User: The target is an RNA polymerase sigma-70 region 4 domain-containing protein.

Target sequence: MKNTYQLELNKIENKLVVGSAKLLSKVAEAVNDLQNKKPSTKEKQNLLEEIKVGLKAYQELEVLKLHFKGVPNKTIAIDFGLSEARISQLLKKTKAEWLK

Starting minibinder sequence: NSLVEVIFASALPFKSESEFLSIAESLLSFIEYEIEKDDDDDDDDDEEKFNRYLNLFKDLLQFYRERRSRA

Modelled complex:
């Protein structure tokens, strides 16, 4: 029988997996709009910015997911090509954003 | 152009989050450059490159999402 701590971790992990999928879906929608809606140059620039912002948000959430899977900050830093200090900053930011 | 396309097609089986993001950011830079060129030139060839880079980016996203669903 799993204890209540393990069930709570599973709920957190599931929330983060769903959030990641939604962020990538938003990026995919922006890419489809860029290709299929005949956007003006300004609209193309806006859509490209949405894609860049969405990928950044996705990256930050993936850091949080690995943290809750128990991956050490040093290992996350290597996987993402960032410093451990930056990983600590991202974890503080994403916990506040996603784990109210 | 065809060299850019070969590089990105060969890099799709990436090993780390860093590789995915590097490929994604590079493709977005090429797409951004094509957007900025779009108004000045003989557009037929440039529009083809724009759409090709978009299709590579879509393939990158699809491949990444499939890899994540298996993990």
């Amino acid at each position: 029988m799993k204890n209540t701590y393990q069930l709570e971790l599973n709920k957190i992990e599931n929330k983060l997996v769903v959030g990641s999928a939604k962020l990538l879906s938003k990026v995919a929608e922006a890419v489809n709009d860029l290709q299929n809606k005949k956007p003006s140059t300004k609209e193309k620039q806006n859509l490209l910015e949405e894609i860049k912002v969405g990928l950044k948000a996705y990256q930050e959430l993936e850091v949080l997911k690995l943290h809750f899977k128990g991956v050490p900050n040093k290992t996350i830093a290597i996987d993402f090509g960032l410093s451990e200090a930056r990983i600590s900053q991202l974890l503080k930011k994403t916990k506040a954003e996603w784990l109210k | 152009n065809s060299l850019v396309e070969v590089i990105f097609a060969s890099a799709l089986p990436f090993k780390s989050e860093s590789e995915f993001l590097s490929i994604a950011e590079s493709l977005l830079s090429f797409i951004e450059y094509e957007i900025e060129k779009d108004d000045d030139d003989d557009d037929d060839d440039d529009e083809e490159k724009f759409n090709r880079y978009l299709n590579l980016f879509k393939d990158l996203l699809q491949f990444y999402r499939e890899r994540r669903s298996r993990a």

Model: Every structure and outcome here is a computed prediction, and no binding has been measured.

User: What happens if the binder takes Glu32 to Arg, Leu54 to Glu, Tyr64 to His and Arg68 to Gln?

Model: Predicted affinity falls sharply, so the starting design remains the template, the best design so far. The variant has no reliable placement on the target. In the template, binder Glu32 and Arg68 form salt bridges with target Lys52 and Glu62, Leu54 rests on target Val31, Leu34 and Gln35, and Tyr64 hydrogen-bonds to target Tyr58. Arginine facing lysine, or glutamate against hydrophobic residues, could each be costly.

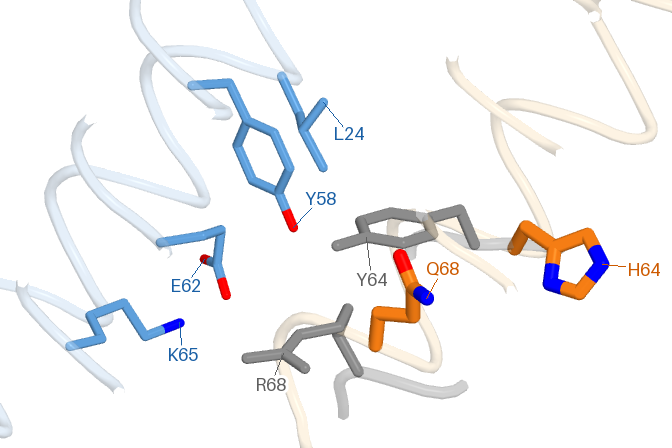
Arg68 to Gln and Tyr64 to His, overlaid on the template's pose near target Leu24, Tyr58, Glu62 and Lys65, with old side chains gray, new ones orange and target residues blue. Throughout, dashed lines are the polar contacts of just the one model drawn; the description keeps to bonds found in a majority of the models.

User: What about Glu17 to Ser, Glu47 to Lys, Phe50 to Tyr and Ala71 to Gln?

Model: Predicted affinity rises, and this variant becomes the template. Glu17, in the binder's second helix, touches target Asp79 and Phe80 but sits near the like-charged Glu62. Serine gives up those contacts and hydrogen-bonds to Glu62 instead. Binder position 50 stays against target Lys44, while 47 and 71 make no lasting contact. Relief of repulsion is a plausible cause, though the serine is not tested alone.

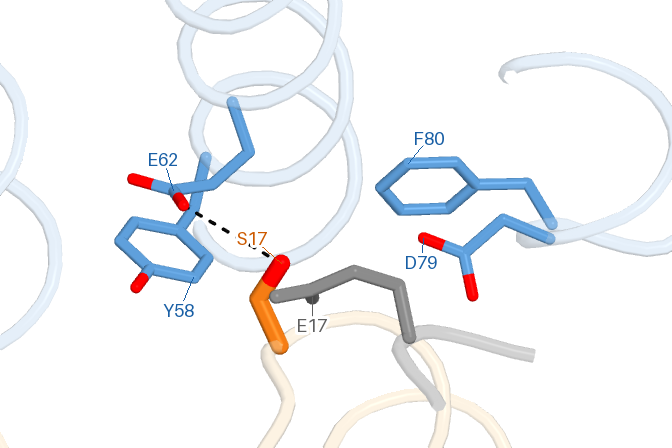
Glu17 to Ser, with target Tyr58, Glu62, Asp79 and Phe80.

User: And Ser16 to Asn, Phe20 to Gln, Leu54 to Phe and Arg65 to Ser?

Model: The template stays, as predicted affinity falls steeply. With no dependable pose, only the old contacts offer clues. Binder Ser16 is in a loop without stable target contact, and Arg65 lies against target Leu24 and Ser25. Glutamine at 20 may be too polar for target Leu55, and a ring at 54 may crowd target Leu34 and Gln35.

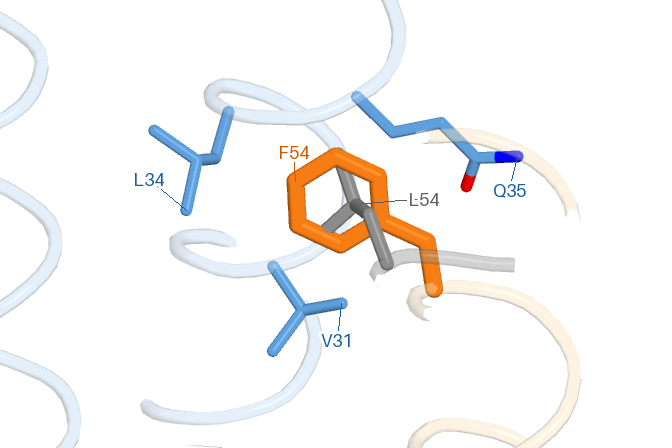
Leu54 to Phe, with target Val31, Leu34 and Gln35.

User: How do Leu28 to Glu and Lys58 to Leu fare?

Model: They bring a large fall in predicted affinity and are dropped. Binder Leu28, in the second helix, rests on target Ile51, where a charge would probably be unwelcome. Binder Lys58, in the third, touches target Val31 and hydrogen-bonds to Gln35, a bond leucine's side chain cannot make. The new pose is uncertain, and either change could be responsible.

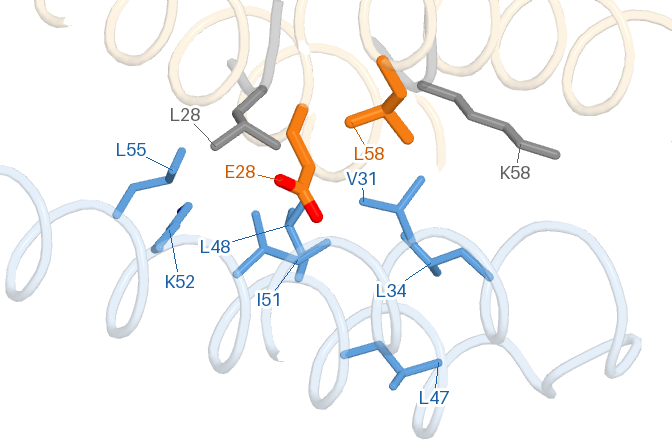
Leu28 to Glu and Lys58 to Leu, overlaid on the template's pose near target Val31, Leu48, Ile51 and Lys52.

User: What do Asn55 to Ser and Arg65 to Ile do?

Model: Predicted affinity holds about level, and the template is kept. In the binder's third helix, serine loses the asparagine's hydrogen bond to target Gln35, while isoleucine retains contact with target Leu24 but not Ser25. Neither original side chain appears essential.

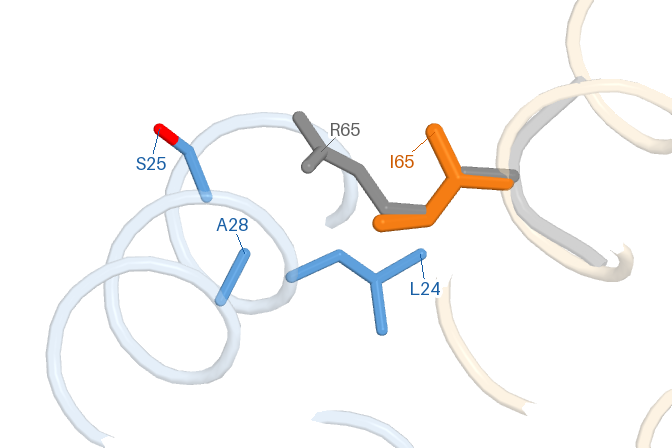
Arg65 to Ile, with target Leu24, Ser25 and Ala28.

User: Suppose Leu28 to Glu is paired with Asn55 to Ser.

Model: Predicted affinity falls a long way, so the pair is rejected. No trustworthy pose emerges. Because serine at 55 is tolerated in the previous variant, the likely cause is glutamate at 28, which replaces a hydrophobic contact on target Ile51 with a charge that prefers water.

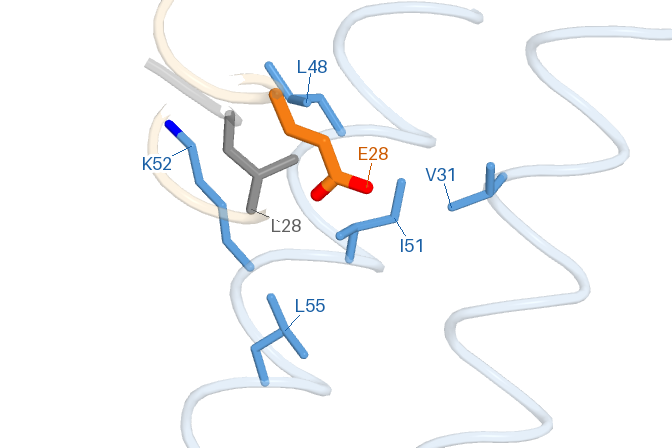
Leu28 to Glu, overlaid on the template's pose near target Leu48, Ile51, Lys52 and Leu55.

User: What about Ser18 to Ala with Arg68 to Thr?

Model: There is little change in predicted affinity, and the template stands. Alanine loses the serine's hydrogen bonding to target Asp79 but still sits against Asp79 and Phe80. Threonine, late in the binder's third helix, loses the salt bridge to target Glu62 and also ends the proximity to like-charged Lys65, effects that may offset each other. Binder Asp39 also loses its hydrogen bond to target Thr41.

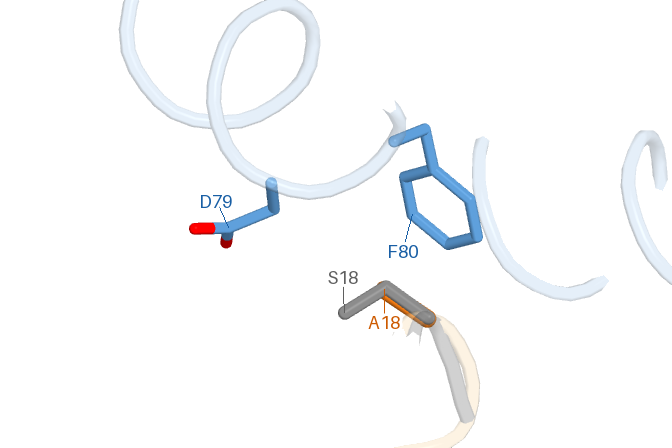
Ser18 to Ala, with target Asp79 and Phe80.

User: And Ser17 to Tyr, Phe20 to His, Ile35 to Met and Phe57 to Ala?

Model: Predicted affinity falls heavily, and none is kept. The variant cannot be placed with confidence. In the template, binder Phe57 covers target Val31, Ile51 and Leu55, so alanine would probably leave a hollow. The other changes disturb binder Ser17 at target Glu62, Phe20 at target Leu55 and Ile35 at target Lys44, so the blame cannot be assigned.

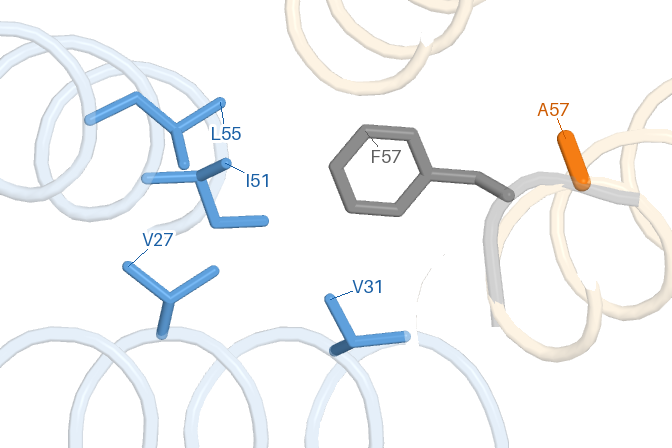
Phe57 to Ala, overlaid on the template's pose near target Val27, Val31, Ile51 and Leu55.

User: How about Leu28 to Glu, Glu32 to Val, Ile35 to Ser and Arg65 to Ile?

Model: The fall in predicted affinity is large, leaving the template in place. The pose is unresolved, as before with glutamate at 28. Valine also cannot reproduce binder Glu32's salt bridge to target Lys52, and serine offers less surface than isoleucine to target Lys44. Much of the second helix's contact face is altered at once.

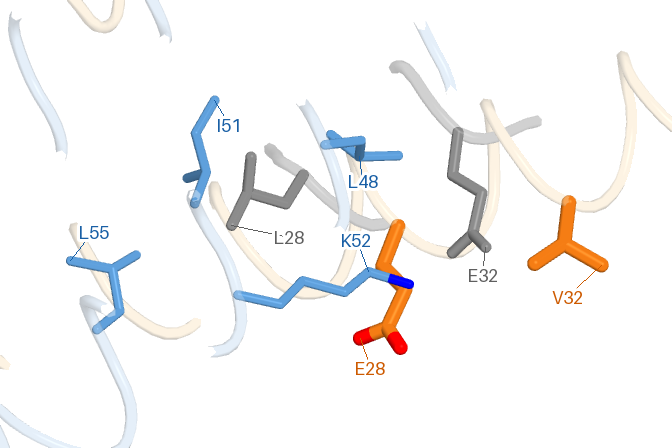
Leu28 to Glu and Glu32 to Val, overlaid on the template's pose near target Leu48, Ile51, Lys52 and Leu55.

User: What follows from Tyr50 to Phe and Tyr64 to Glu?

Model: Predicted affinity rises, making this the new template. Glutamate, in the third helix, keeps the tyrosine's contacts with target Leu24 and Tyr58, including the hydrogen bond to Tyr58. The restored Phe50 only grazes target Leu34 and Lys44. Binder Phe20 now reaches target Leu24 and Tyr58, and Leu28 regains target Leu48, though a few contacts go, including binder Arg68's salt bridge. The slimmer glutamate may make room for Phe20, but neither change is isolated.

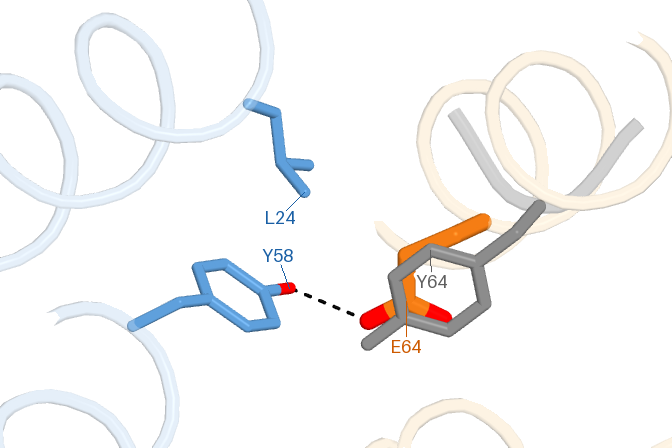
Tyr64 to Glu, with target Leu24 and Tyr58.

User: What about Ser18 to Val, Leu21 to Ile, Leu28 to Asp and Arg65 to His?

Model: Predicted affinity falls markedly, and the template is retained. Binder Leu21 lies against target Leu55, Tyr58, Gln59 and Phe80, whereas isoleucine keeps only Gln59. Aspartate at 28 gains a salt bridge to target Lys52 but loses Leu48 and Ile51. Valine at 18 just brushes target Asp79, and histidine at 65 has no stable contact. The new charge pair seems unable to repay the lost hydrophobic packing.

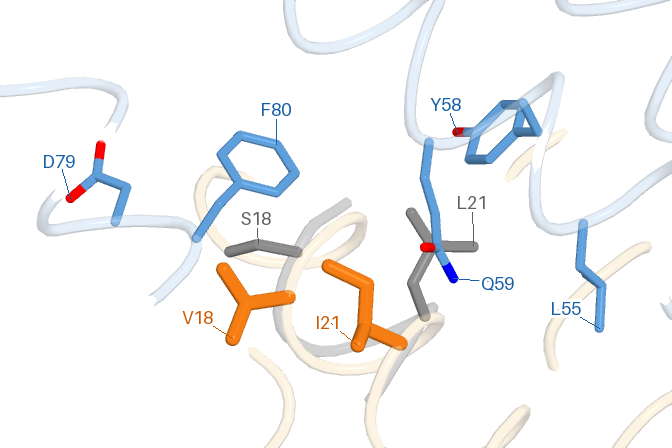
Leu21 to Ile and Ser18 to Val, with target Leu55, Tyr58, Gln59, Asp79 and Phe80.

User: And Leu28 to Met, Ile35 to Phe, Leu54 to Tyr and Glu64 to Phe?

Model: This set is discarded after a steep fall in predicted affinity. It yields no reliable pose. Rings may fit poorly where binder Ile35 meets target Lys44 and Leu48, or where Leu54 meets target Leu34 and Gln35. Phenylalanine at 64 cannot hydrogen-bond to target Tyr58. Methionine at 28 stays hydrophobic, and its own effect is unknown.

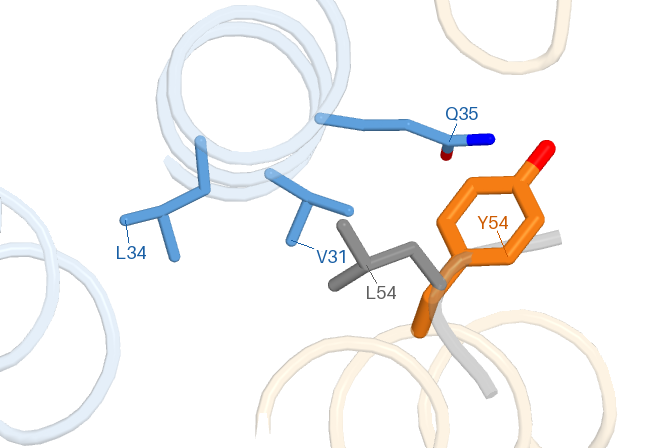
Leu54 to Tyr, with target Val31, Leu34 and Gln35.

User: What do Glu32 to Arg, Leu54 to Arg, Leu61 to Phe and Glu64 to Lys give?

Model: Predicted affinity falls far below the template's, so they are left out. The placement is again uncertain. Arginine at 32 would face target Lys52, arginine at 54 would put charge beside target Leu34, and lysine at 64 replaces the hydrogen-bond acceptor for target Tyr58. Binder Leu61 sits against target Val27 and Ala28, where a ring may be too bulky.

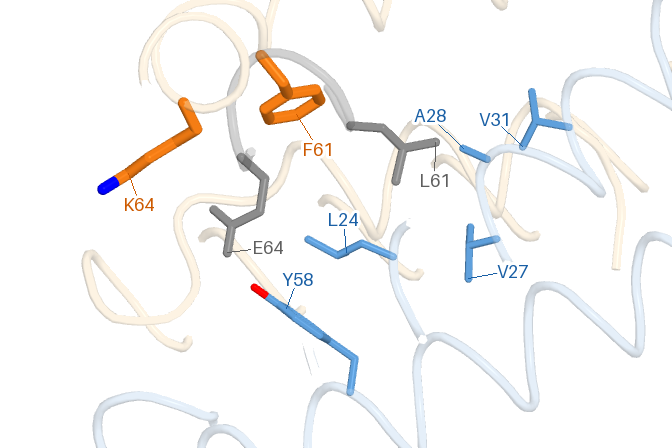
Leu61 to Phe and Glu64 to Lys, overlaid on the template's pose near target Leu24, Val27, Ala28 and Tyr58.

User: How does Ser18 to Ala combine with Arg65 to Ile?

Model: Predicted affinity is essentially unchanged, as is the template. Alanine again keeps target Asp79 and Phe80 without the hydrogen bond. Isoleucine turns the arginine's glancing contacts into firmer packing on target Leu24, while binder Glu64 loses touch with that residue, perhaps an even trade.

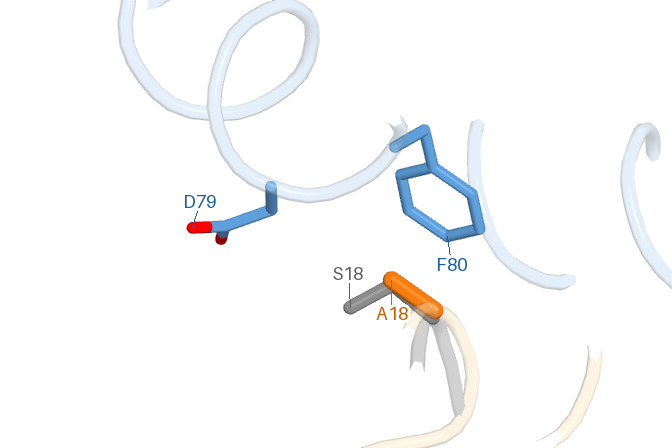
Ser18 to Ala, with target Asp79 and Phe80.

User: What about Leu28 to Glu with Asn51 to Gln?

Model: Predicted affinity falls sharply, and neither is adopted. No credible pose is found. Binder Leu28 lies against target Leu48, Ile51 and Lys52 in this template, and every acidic replacement accompanies a large fall, making it the main suspect. Lengthening binder Asn51, in the third helix, could also disturb its hydrogen bond to target Gln35.

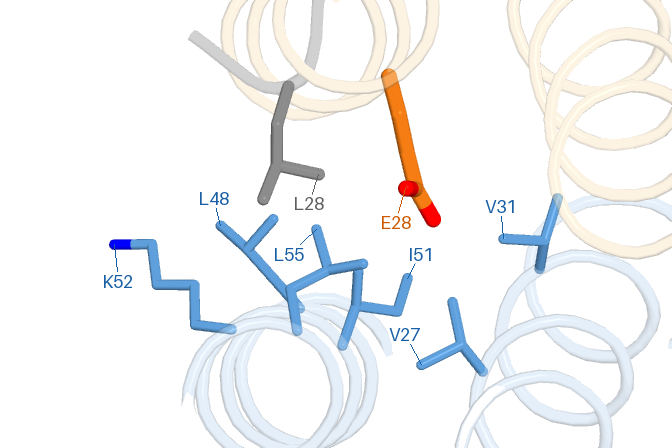
Leu28 to Glu, overlaid on the template's pose near target Val31, Leu48, Ile51 and Lys52.

User: And Ser18 to Ala, Glu48 to Lys, Glu64 to Tyr and Arg65 to Phe?

Model: Predicted affinity falls, so the template stays. Tyrosine keeps target Leu24 and the hydrogen bond to Tyr58, phenylalanine touches Leu24, and alanine behaves as before. Binder position 48 makes no lasting contact. Binder Arg68 regains target Glu62 but loses its bond to the Val17 backbone, while binder Leu28 loses target Lys52 and Asn51 its bond to Gln35. The result is consistent with a preference for glutamate at 64, though the contacts do not settle the cause.

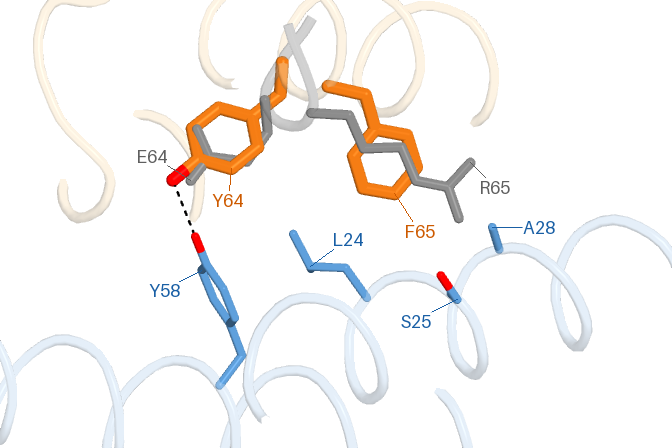
Glu64 to Tyr and Arg65 to Phe, with target Leu24, Ser25, Ala28 and Tyr58.

User: What happens with Phe20 to Ala and Glu64 to Asp?

Model: Predicted affinity falls steeply, and the template is kept. The variant has no well-defined pose. Alanine removes the ring that spans target Leu24, Leu55 and Tyr58, and aspartate may be too short to reach the Tyr58 hydroxyl. Both changes shrink the binder at the same patch, so their effects cannot be separated.

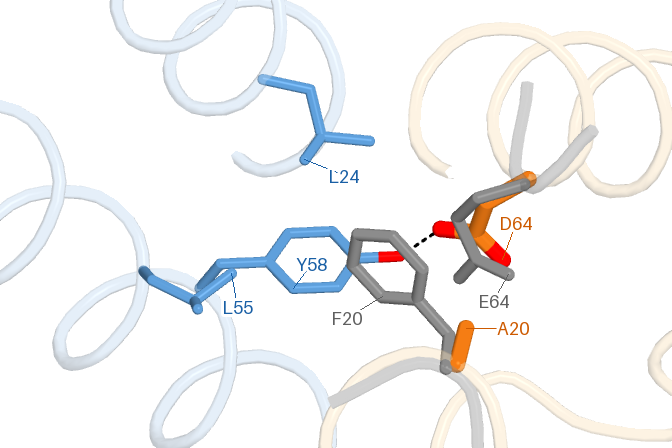
Glu64 to Asp and Phe20 to Ala, with target Leu24, Leu55 and Tyr58.

User: Which design is best overall?

Model: It is the template carrying Glu17 to Ser, Glu47 to Lys, Tyr64 to Glu and Ala71 to Gln, with position 50 back at phenylalanine. Its interface is confidently modelled, and its predicted affinity is far above the starting design's.

Final sequence: NSLVEVIFASALPFKSSSEFLSIAESLLSFIEYEIEKDDDDDDDDDKEKFNRYLNLFKDLLQFERERRSRQ

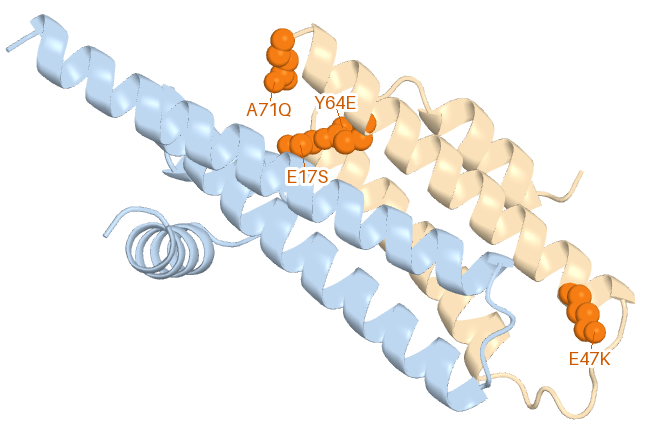
The final complex, with the target pale blue, the binder pale orange and side chains that differ from the start as orange spheres.

User: What does this target want from a binder?

Model: The predictions favor two helices presenting well-fitted hydrophobic side chains. Binder Phe20 and Leu21 cover the patch around target Leu55 and Tyr58, Leu28 and Ile35 lie along target Lys44, Leu48 and Ile51, and Leu54, Phe57 and Leu61 meet target Val27, Val31 and Leu34.

Around that core, they favor serine at binder 17 beside target Glu62, glutamate at 32 for target Lys52, and glutamate at 64 for target Tyr58. Binder Asn51 and Lys58 supply hydrogen bonds to target Gln35. Binder positions 18, 55, 65 and 68 appear more forgiving, accepting alanine, serine, isoleucine and threonine respectively.

The clearest thing to avoid is an acid at binder 28, even one that pairs with target Lys52. Since changes come in groups, the other warnings are less certain: the predictions disfavor losing phenylalanine at 20 or 57, placing a charge or ring at 54, and putting a positive charge at 32.